Designing a minibinder against an unannotated freshwater metagenome protein

The starting design is a 94-residue minibinder that lays two helices against its target, an unannotated protein from a freshwater metagenome, or possibly one domain of that protein.

Target sequence: MLLASDGQHEITSSEAESPNAPLGELGKYIYEPDNSLIRSRLMSDFAEPFGLQTISPDIAYLSSDEKISSPWVRGFEVIDNLVFDRKQLKAYVKKNNIGILEIKKRGSDISPEELRRELSPKGEGAATLVVTRVGDAHRVLVTQPIS

Starting design: DKKMKELRKAIAELFDELIEIIIKKEAEGEGKKKNEDDEDEIEEIEKLFKKLIKEFRKLRNKKKNGKSSEKTYKKVKRLIKKIRRAIKKYKKKQ

Folding the sequences together gives this model.
């Protein structure tokens, strides 16, 4: 129970290894796994039939060129893949008239609240920025929710 | 390939059932220590599912490489049936 912050879920120890999904390239879609799936140690077993792969060794995000539906993941279509650079991000937000801005992160220690304030979103457009690593590269994925 | 799509759908359904069982068991907590048989049954279902996934990967690779795959296809179908029966038996005891 050393790693569970809420203290209520314990993934049973397993004699079989349960590695993360195989590493691959960022596809057209990115999927955020539910915490139950991550803690189950069944992520690779879940990913296999859907053809999903990770985009970084230590990051739980899954990706594919195929649109999938499952209660264990939340999906986003990748519109753009940007270098993490605050000046370039601000220009991007302004150029694309983004005002309704959600920022998610995984594998990055940025403050989404501070970054959102810095980006000064004022337009009528909407986007979800996913700040993460693709391979070892610090990236910002411009996305829209699947649904 | 229709056969592969049907297998993938069946596997996804089994996965949903397995995760729901795991979540329910964990939500019940440790107040049921005399249910060690339940934990053993869940562990067996997990082992069968992991074996199913390994055989499915083997099947996909054989089809991709144009190799004979009928034996592996039958094994995947048998594992799906076996897991379904194991899940049904577990649920009946609850």
């Amino acid at each position: 129970m050393l790693l569970a912050s809420d203290g209520q879920h314990e993934i049973t120890s397993s004699e079989a290894e349960s590695p993360n999904a195989p590493l691959g390239e960022l596809g057209k879609y990115i999927y955020e796994p539910d915490n139950s799936l991550i803690r189950s140690r069944l992520m690779s077993d879940f990913a296999e039939p859907f053809g999903l792969q990770t985009i970084s060794p230590d990051i739980a995000y899954l990706s594919s060129d195929e649109k999938i539906s499952s209660p264990w993941v939340r999906g986003f279509e990748v519109i753009d893949n940007l270098v993490f650079d605050r000046k370039q991000l601000k220009a991007y937000v302004k150029k694309n008239n983004i005002g309704i801005l959600e920022i998610k992160k995984r594998g990055s220690d940025i403050s989404p609240e501070e970054l959102r304030r810095e980006l000064s979103p004022k337009g009528e457009g909407a986007a979800t920025l996913v700040v993460t690593r693709v391979g070892d590269a610090h990236r910002v994925l411009v996305t829209q929710p699947i649904s | 390939d229709k056969k592969m799509k049907e297998l993938r759908k069946a596997i996804a359904e089994l996965f949903d059932e397995l995760i729901e069982i795991i979540i329910k068991k964990e939500a019940e907590g440790e107040g049921k220590k005399k249910n060690e048989d339940d934990e053993d049954e869940i562990e067996e279902i997990e082992k069968l599912f992991k074996k199913l996934i390994k055989e499915f990967r083997k099947l996909r690779n054989k089809k991709k490489n144009g190799k004979s795959s009928e034996k592996t296809y039958k094994k995947v179908k048998r594992l799906i049936k076996k897991i379904r029966r194991a899940i049904k038996k577990y649920k009946k005891k609850q």

The binder's first helix covers a largely hydrophobic target surface that includes Leu37, Leu42, Phe46, Pro49, Phe50 and the loop residue Trp72. Its second helix runs past the target's acidic Asp45 and Glu48. All structures and outcomes here come from computation, with no affinity measured. Each mutant is made from, and compared with, the template, meaning the best design so far.

1. Q: What happens with E20F in the first helix and R60Y in the second? A: The mutant is predicted to bind far more weakly. In the template, Glu20 rests against target Trp72, while Arg60 forms a salt bridge with target Glu48 and hydrogen-bonds to its backbone. Tyrosine cannot supply that charge, but the mutant has no reliable placement, and either mutation could be responsible.

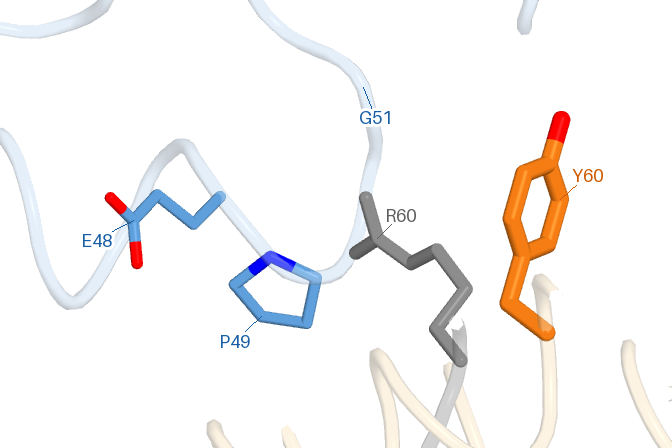
R60Y is shown near target Glu48, Pro49 and Gly51, with the old side chain gray, the new one orange and target residues blue. Throughout, dashed lines are the polar contacts of just the one model drawn; the text counts only contacts that most of the models share.

2. Q: What does F15V do in the first helix? A: It is predicted to be harmless, with no clear gain, so the template stays. Phe15 touches target Leu37, Leu42, Phe46 and Trp72, whereas valine reaches only Phe46. Binder neighbours may compensate: Ile19 now meets target Leu37, and Ile22 settles against target Ser40 and Leu42.

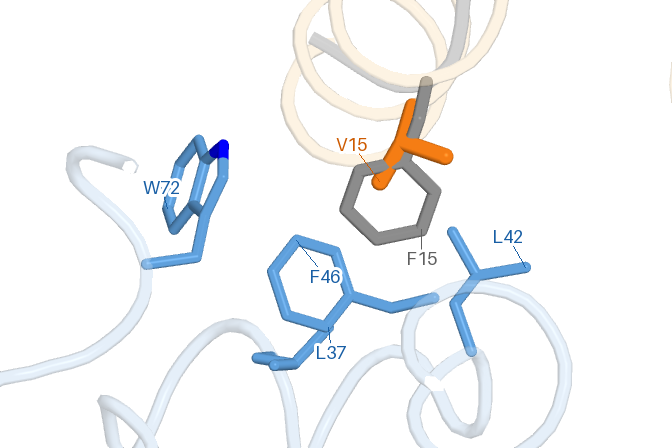
F15V is shown with target Leu37, Leu42, Phe46 and Trp72.

3. Q: How does R57Y fare in the second helix? A: It underperforms badly in silico. Arg57 lies along target Glu48 and pairs with its charge. The mutant's contacts are uncertain, but a neutral, rigid ring probably suits this acidic partner less than a flexible, positive side chain.

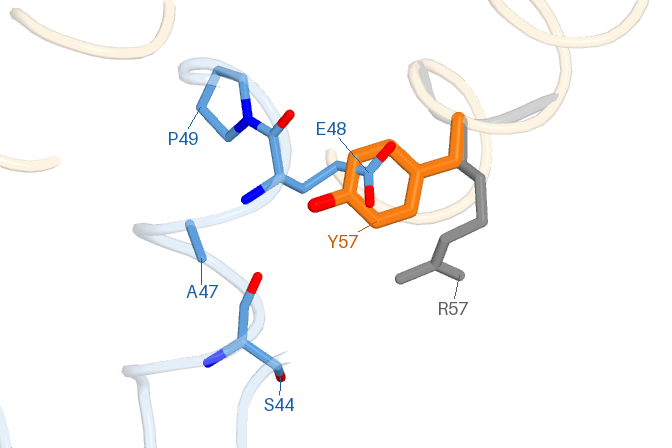
R57Y is overlaid on the template's pose near target Ser44, Ala47, Glu48 and Pro49.

4. Q: What about R8A with I53H, one in each helix? A: The pair is predicted to destabilize the complex greatly. Alanine is too short to reproduce Arg8's salt bridge to target Glu66 or its hydrogen bond to the Pro49 backbone. Histidine puts a polar ring where Ile53 meets target Asp45 and Glu48. No dependable structure emerges, and the effects cannot be separated.

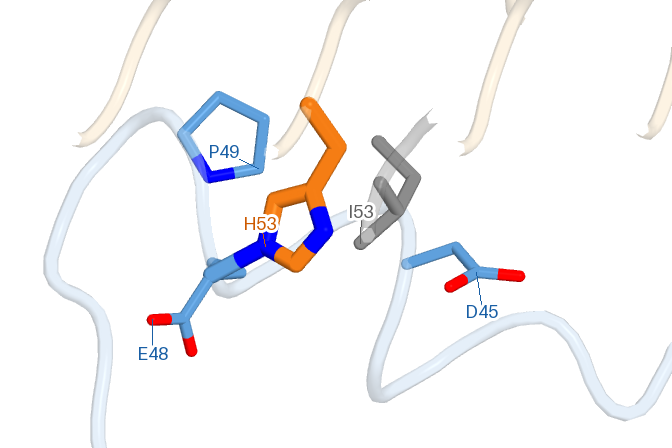
I53H is shown with target Asp45, Glu48 and Pro49.

5. Q: What follows from E46Y and K50A in the second helix? A: Much weaker binding is predicted. Binder Glu46 has no steady target contact, while Lys50 forms a salt bridge with target Asp45. Losing that pairing is a plausible cause, though the new tyrosine may also matter and the mutant's placement is unresolved.

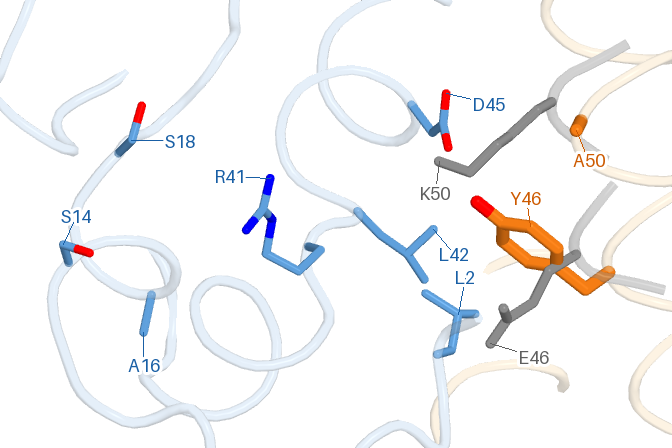
E46Y and K50A are shown with target residues including Arg41, Leu42 and Asp45.

6. Q: How does the first helix take I22V? A: The mutation is predicted to be very harmful. Ile22 only grazes target Leu42, and valine is just one carbon smaller, yet the mutant cannot be positioned with confidence. The contacts do not explain so large an effect.

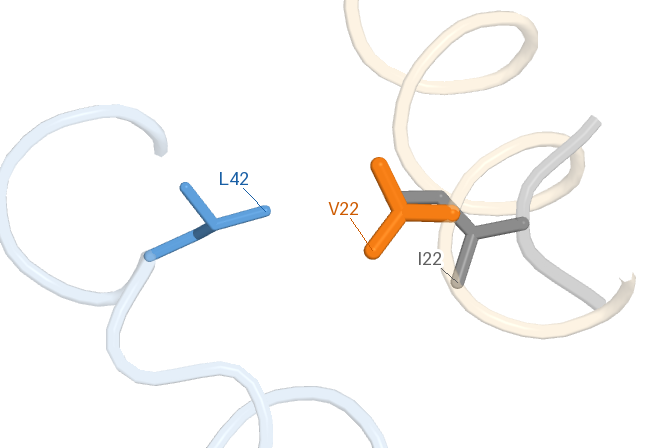
I22V is shown beside target Leu42.

7. Q: What do E26P and E46P do together? A: They are predicted to destabilize the complex. Neither binder glutamate touches the target steadily, and the mutant's contacts are unclear. Proline lacks the backbone hydrogen that helices use for bonding, so placing one in each helix may distort the scaffold.

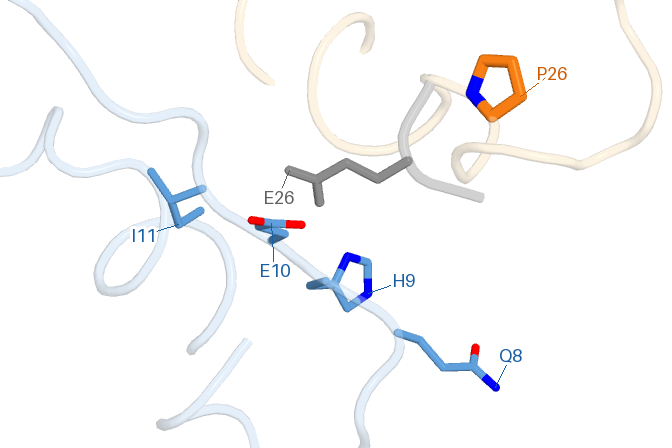
E26P is overlaid on the template's pose with target Gln8, His9, Glu10 and Ile11.

8. Q: What is the effect of I19V in the first helix? A: This mutant is predicted to bind far more weakly. Ile19 leans on target Trp72. The shorter valine may fail to cover that broad ring, although there is no trustworthy model of the new interface to confirm it.

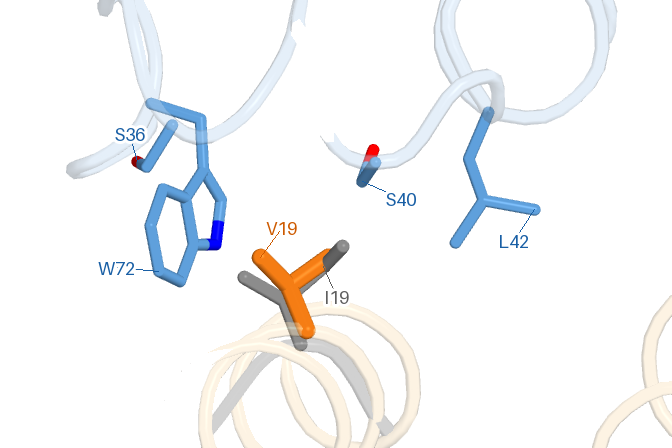
I19V is shown with target Ser36, Ser40, Leu42 and Trp72.

9. Q: How does A12I, earlier in that helix, compare? A: It underperforms the template in silico. Ala12 sets its methyl group against target Phe50. A bulkier, branched isoleucine may crowd that spot, but where it ends up is uncertain.

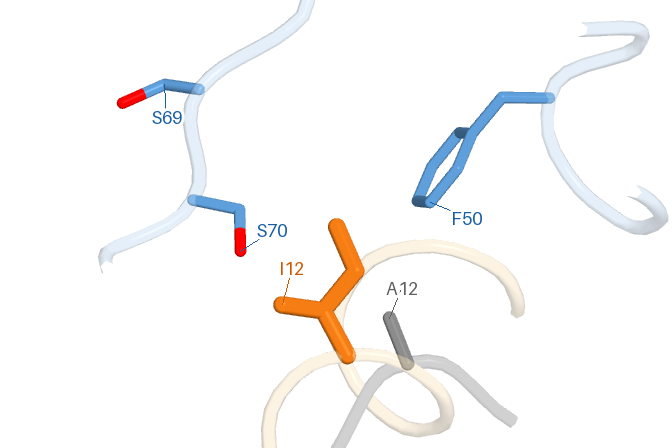
A12I is shown with target Phe50, Ser69 and Ser70.

10. Q: What comes of I19P with F49Y? A: The combination is predicted to be very harmful. Ile19 contacts target Trp72, and Phe49, in the second helix, contacts target Asp45. Proline could kink the first helix, while tyrosine adds a hydroxyl that needs a partner. With no settled arrangement for the mutant, neither can be singled out.

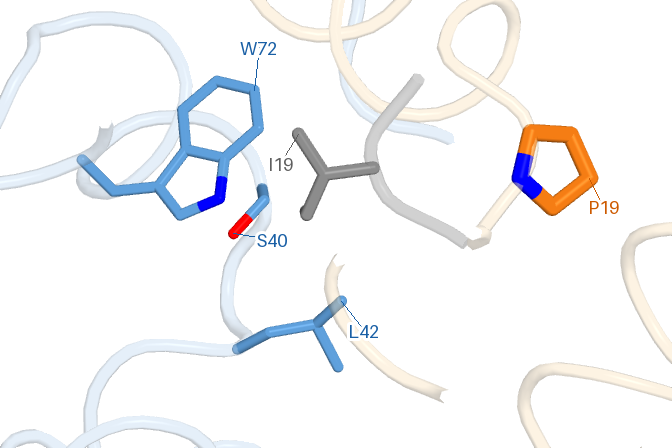
I19P is overlaid on the template's pose near target Ser40, Leu42 and Trp72.

11. Q: What if the first helix carries F15Y and E26Y? A: A large destabilization of the complex is predicted. Phe15 sits among target Leu37, Leu42, Phe46 and Trp72, where burying a hydroxyl could be costly. Glu26 has no lasting target contact, but its replacement may contribute, and the mutant's binding geometry is unclear.

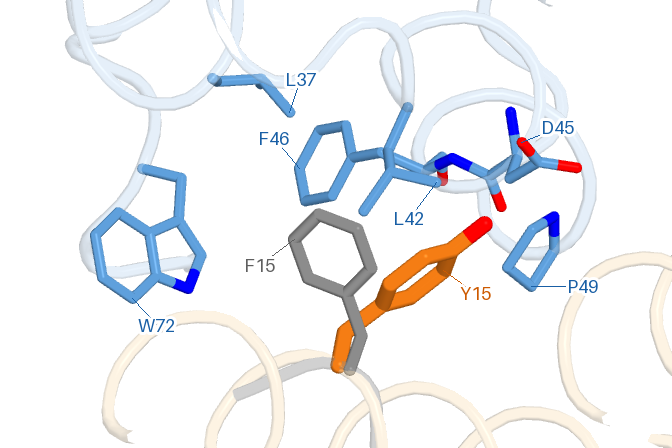
F15Y is overlaid on the template's pose near target residues including Leu37, Leu42, Phe46 and Trp72.

12. Q: How do D16V and I23M perform in the same helix? A: They underperform by a wide margin in silico. Asp16 hydrogen-bonds to target Trp72, and Ile23 touches both that residue and Ser36. Valine's side chain cannot make the bond, and flexible methionine may fit less snugly. Either could explain a mutant that finds no convincing position.

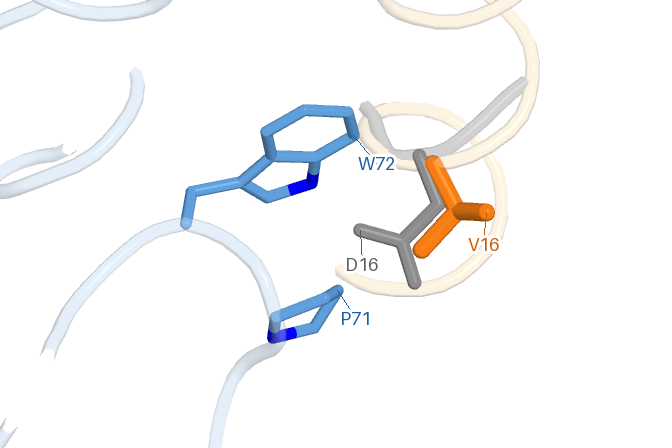
D16V is overlaid on the template's pose beside target Pro71 and Trp72.

13. Q: What does R57N do in the second helix? A: It is predicted to weaken binding greatly. Asparagine is polar but lacks the reach and charge that Arg57 offers target Glu48. The new contacts cannot be assigned, but this result and R57Y both suggest a preference for a long, positive side chain.

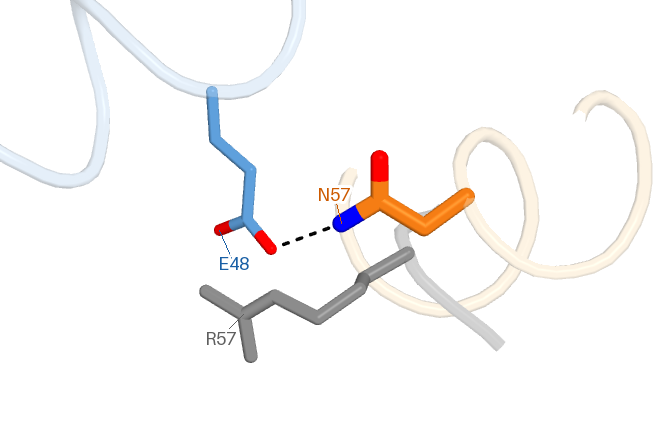
R57N is shown beside target Glu48.

14. Q: What about I53V, a turn earlier? A: The mutant is predicted to bind more tightly and becomes the template. Val53 keeps isoleucine's contacts with target Asp45 and Glu48 and adds Pro49. The smaller hydrophobic side chain may let the second helix sit closer.

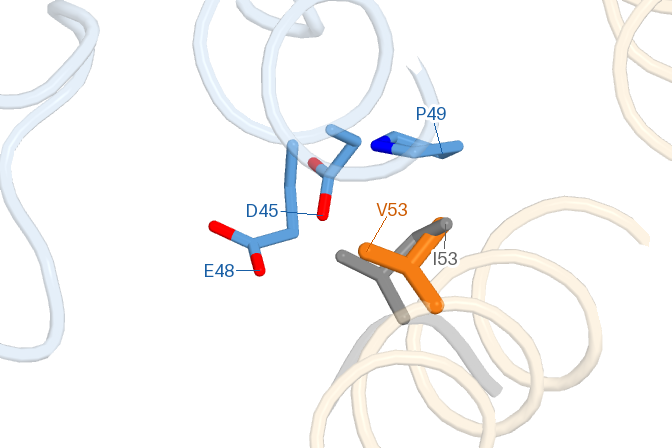
I53V is shown with target Asp45, Glu48 and Pro49.

15. Q: What happens when I19L and R57K join I53V? A: This mutant far outperforms the template in silico, and both mutations are kept. In the Val53 template, Ile19 touches target Leu37, Ser40 and Trp72; leucine retains Leu37 and Trp72. Lys57 rests on target Glu48, as Arg57 does in that template, and preserves the positive charge. A salt bridge from binder Glu26 to target Arg39 disappears. These contacts do not explain the gain. Leucine's shape or its greater liking for helices may help, but neither mutation is tested alone.

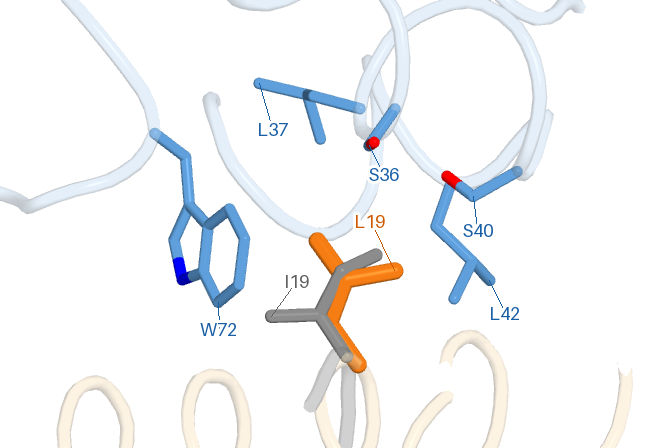
I19L is shown with target Ser36, Leu37, Ser40, Leu42 and Trp72.

The best design carries I19L, I53V and R57K. Its interface is modelled with confidence, and it is predicted to bind far more tightly than the starting design.

Final design: DKKMKELRKAIAELFDELLEIIIKKEAEGEGKKKNEDDEDEIEEIEKLFKKLVKEFKKLRNKKKNGKSSEKTYKKVKRLIKKIRRAIKKYKKKQ

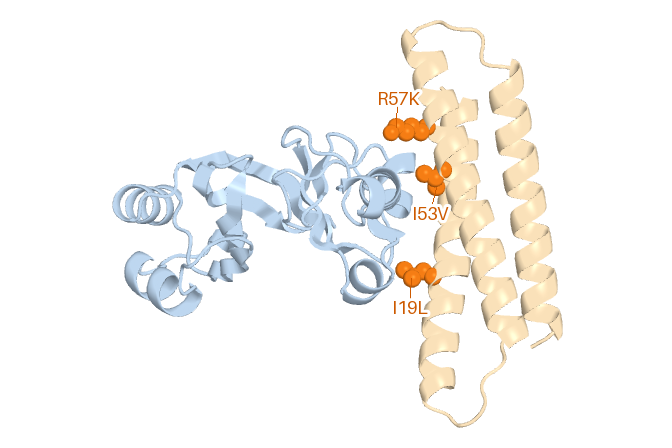
The final complex shows the target in pale blue and the binder in pale orange, with the I19L, I53V and R57K side chains as orange spheres.

Against this target, the predictions favor a hydrophobic face on the binder's first helix: Ile11 on target Pro49, a small Ala12 against Phe50, and Phe15, Leu19 and Ile23 around Trp72 and the nearby helical surface. Position 15 also tolerates valine. Polar binder residues complete this face, with Asp16 hydrogen-bonding to target Trp72 and Arg8 pairing with Glu66.

On the second helix, they favor long, positive side chains at positions 50, 57 and 60 facing target Asp45 and Glu48, and a compact valine at 53, flanked by Phe49 and Phe56. They disfavor valine at binder positions 19 or 22, isoleucine at 12, and tyrosine or asparagine at 57. Helical prolines and loss of charge at 8, 50 or 60 also look unfavorable, though that evidence comes only from paired mutations.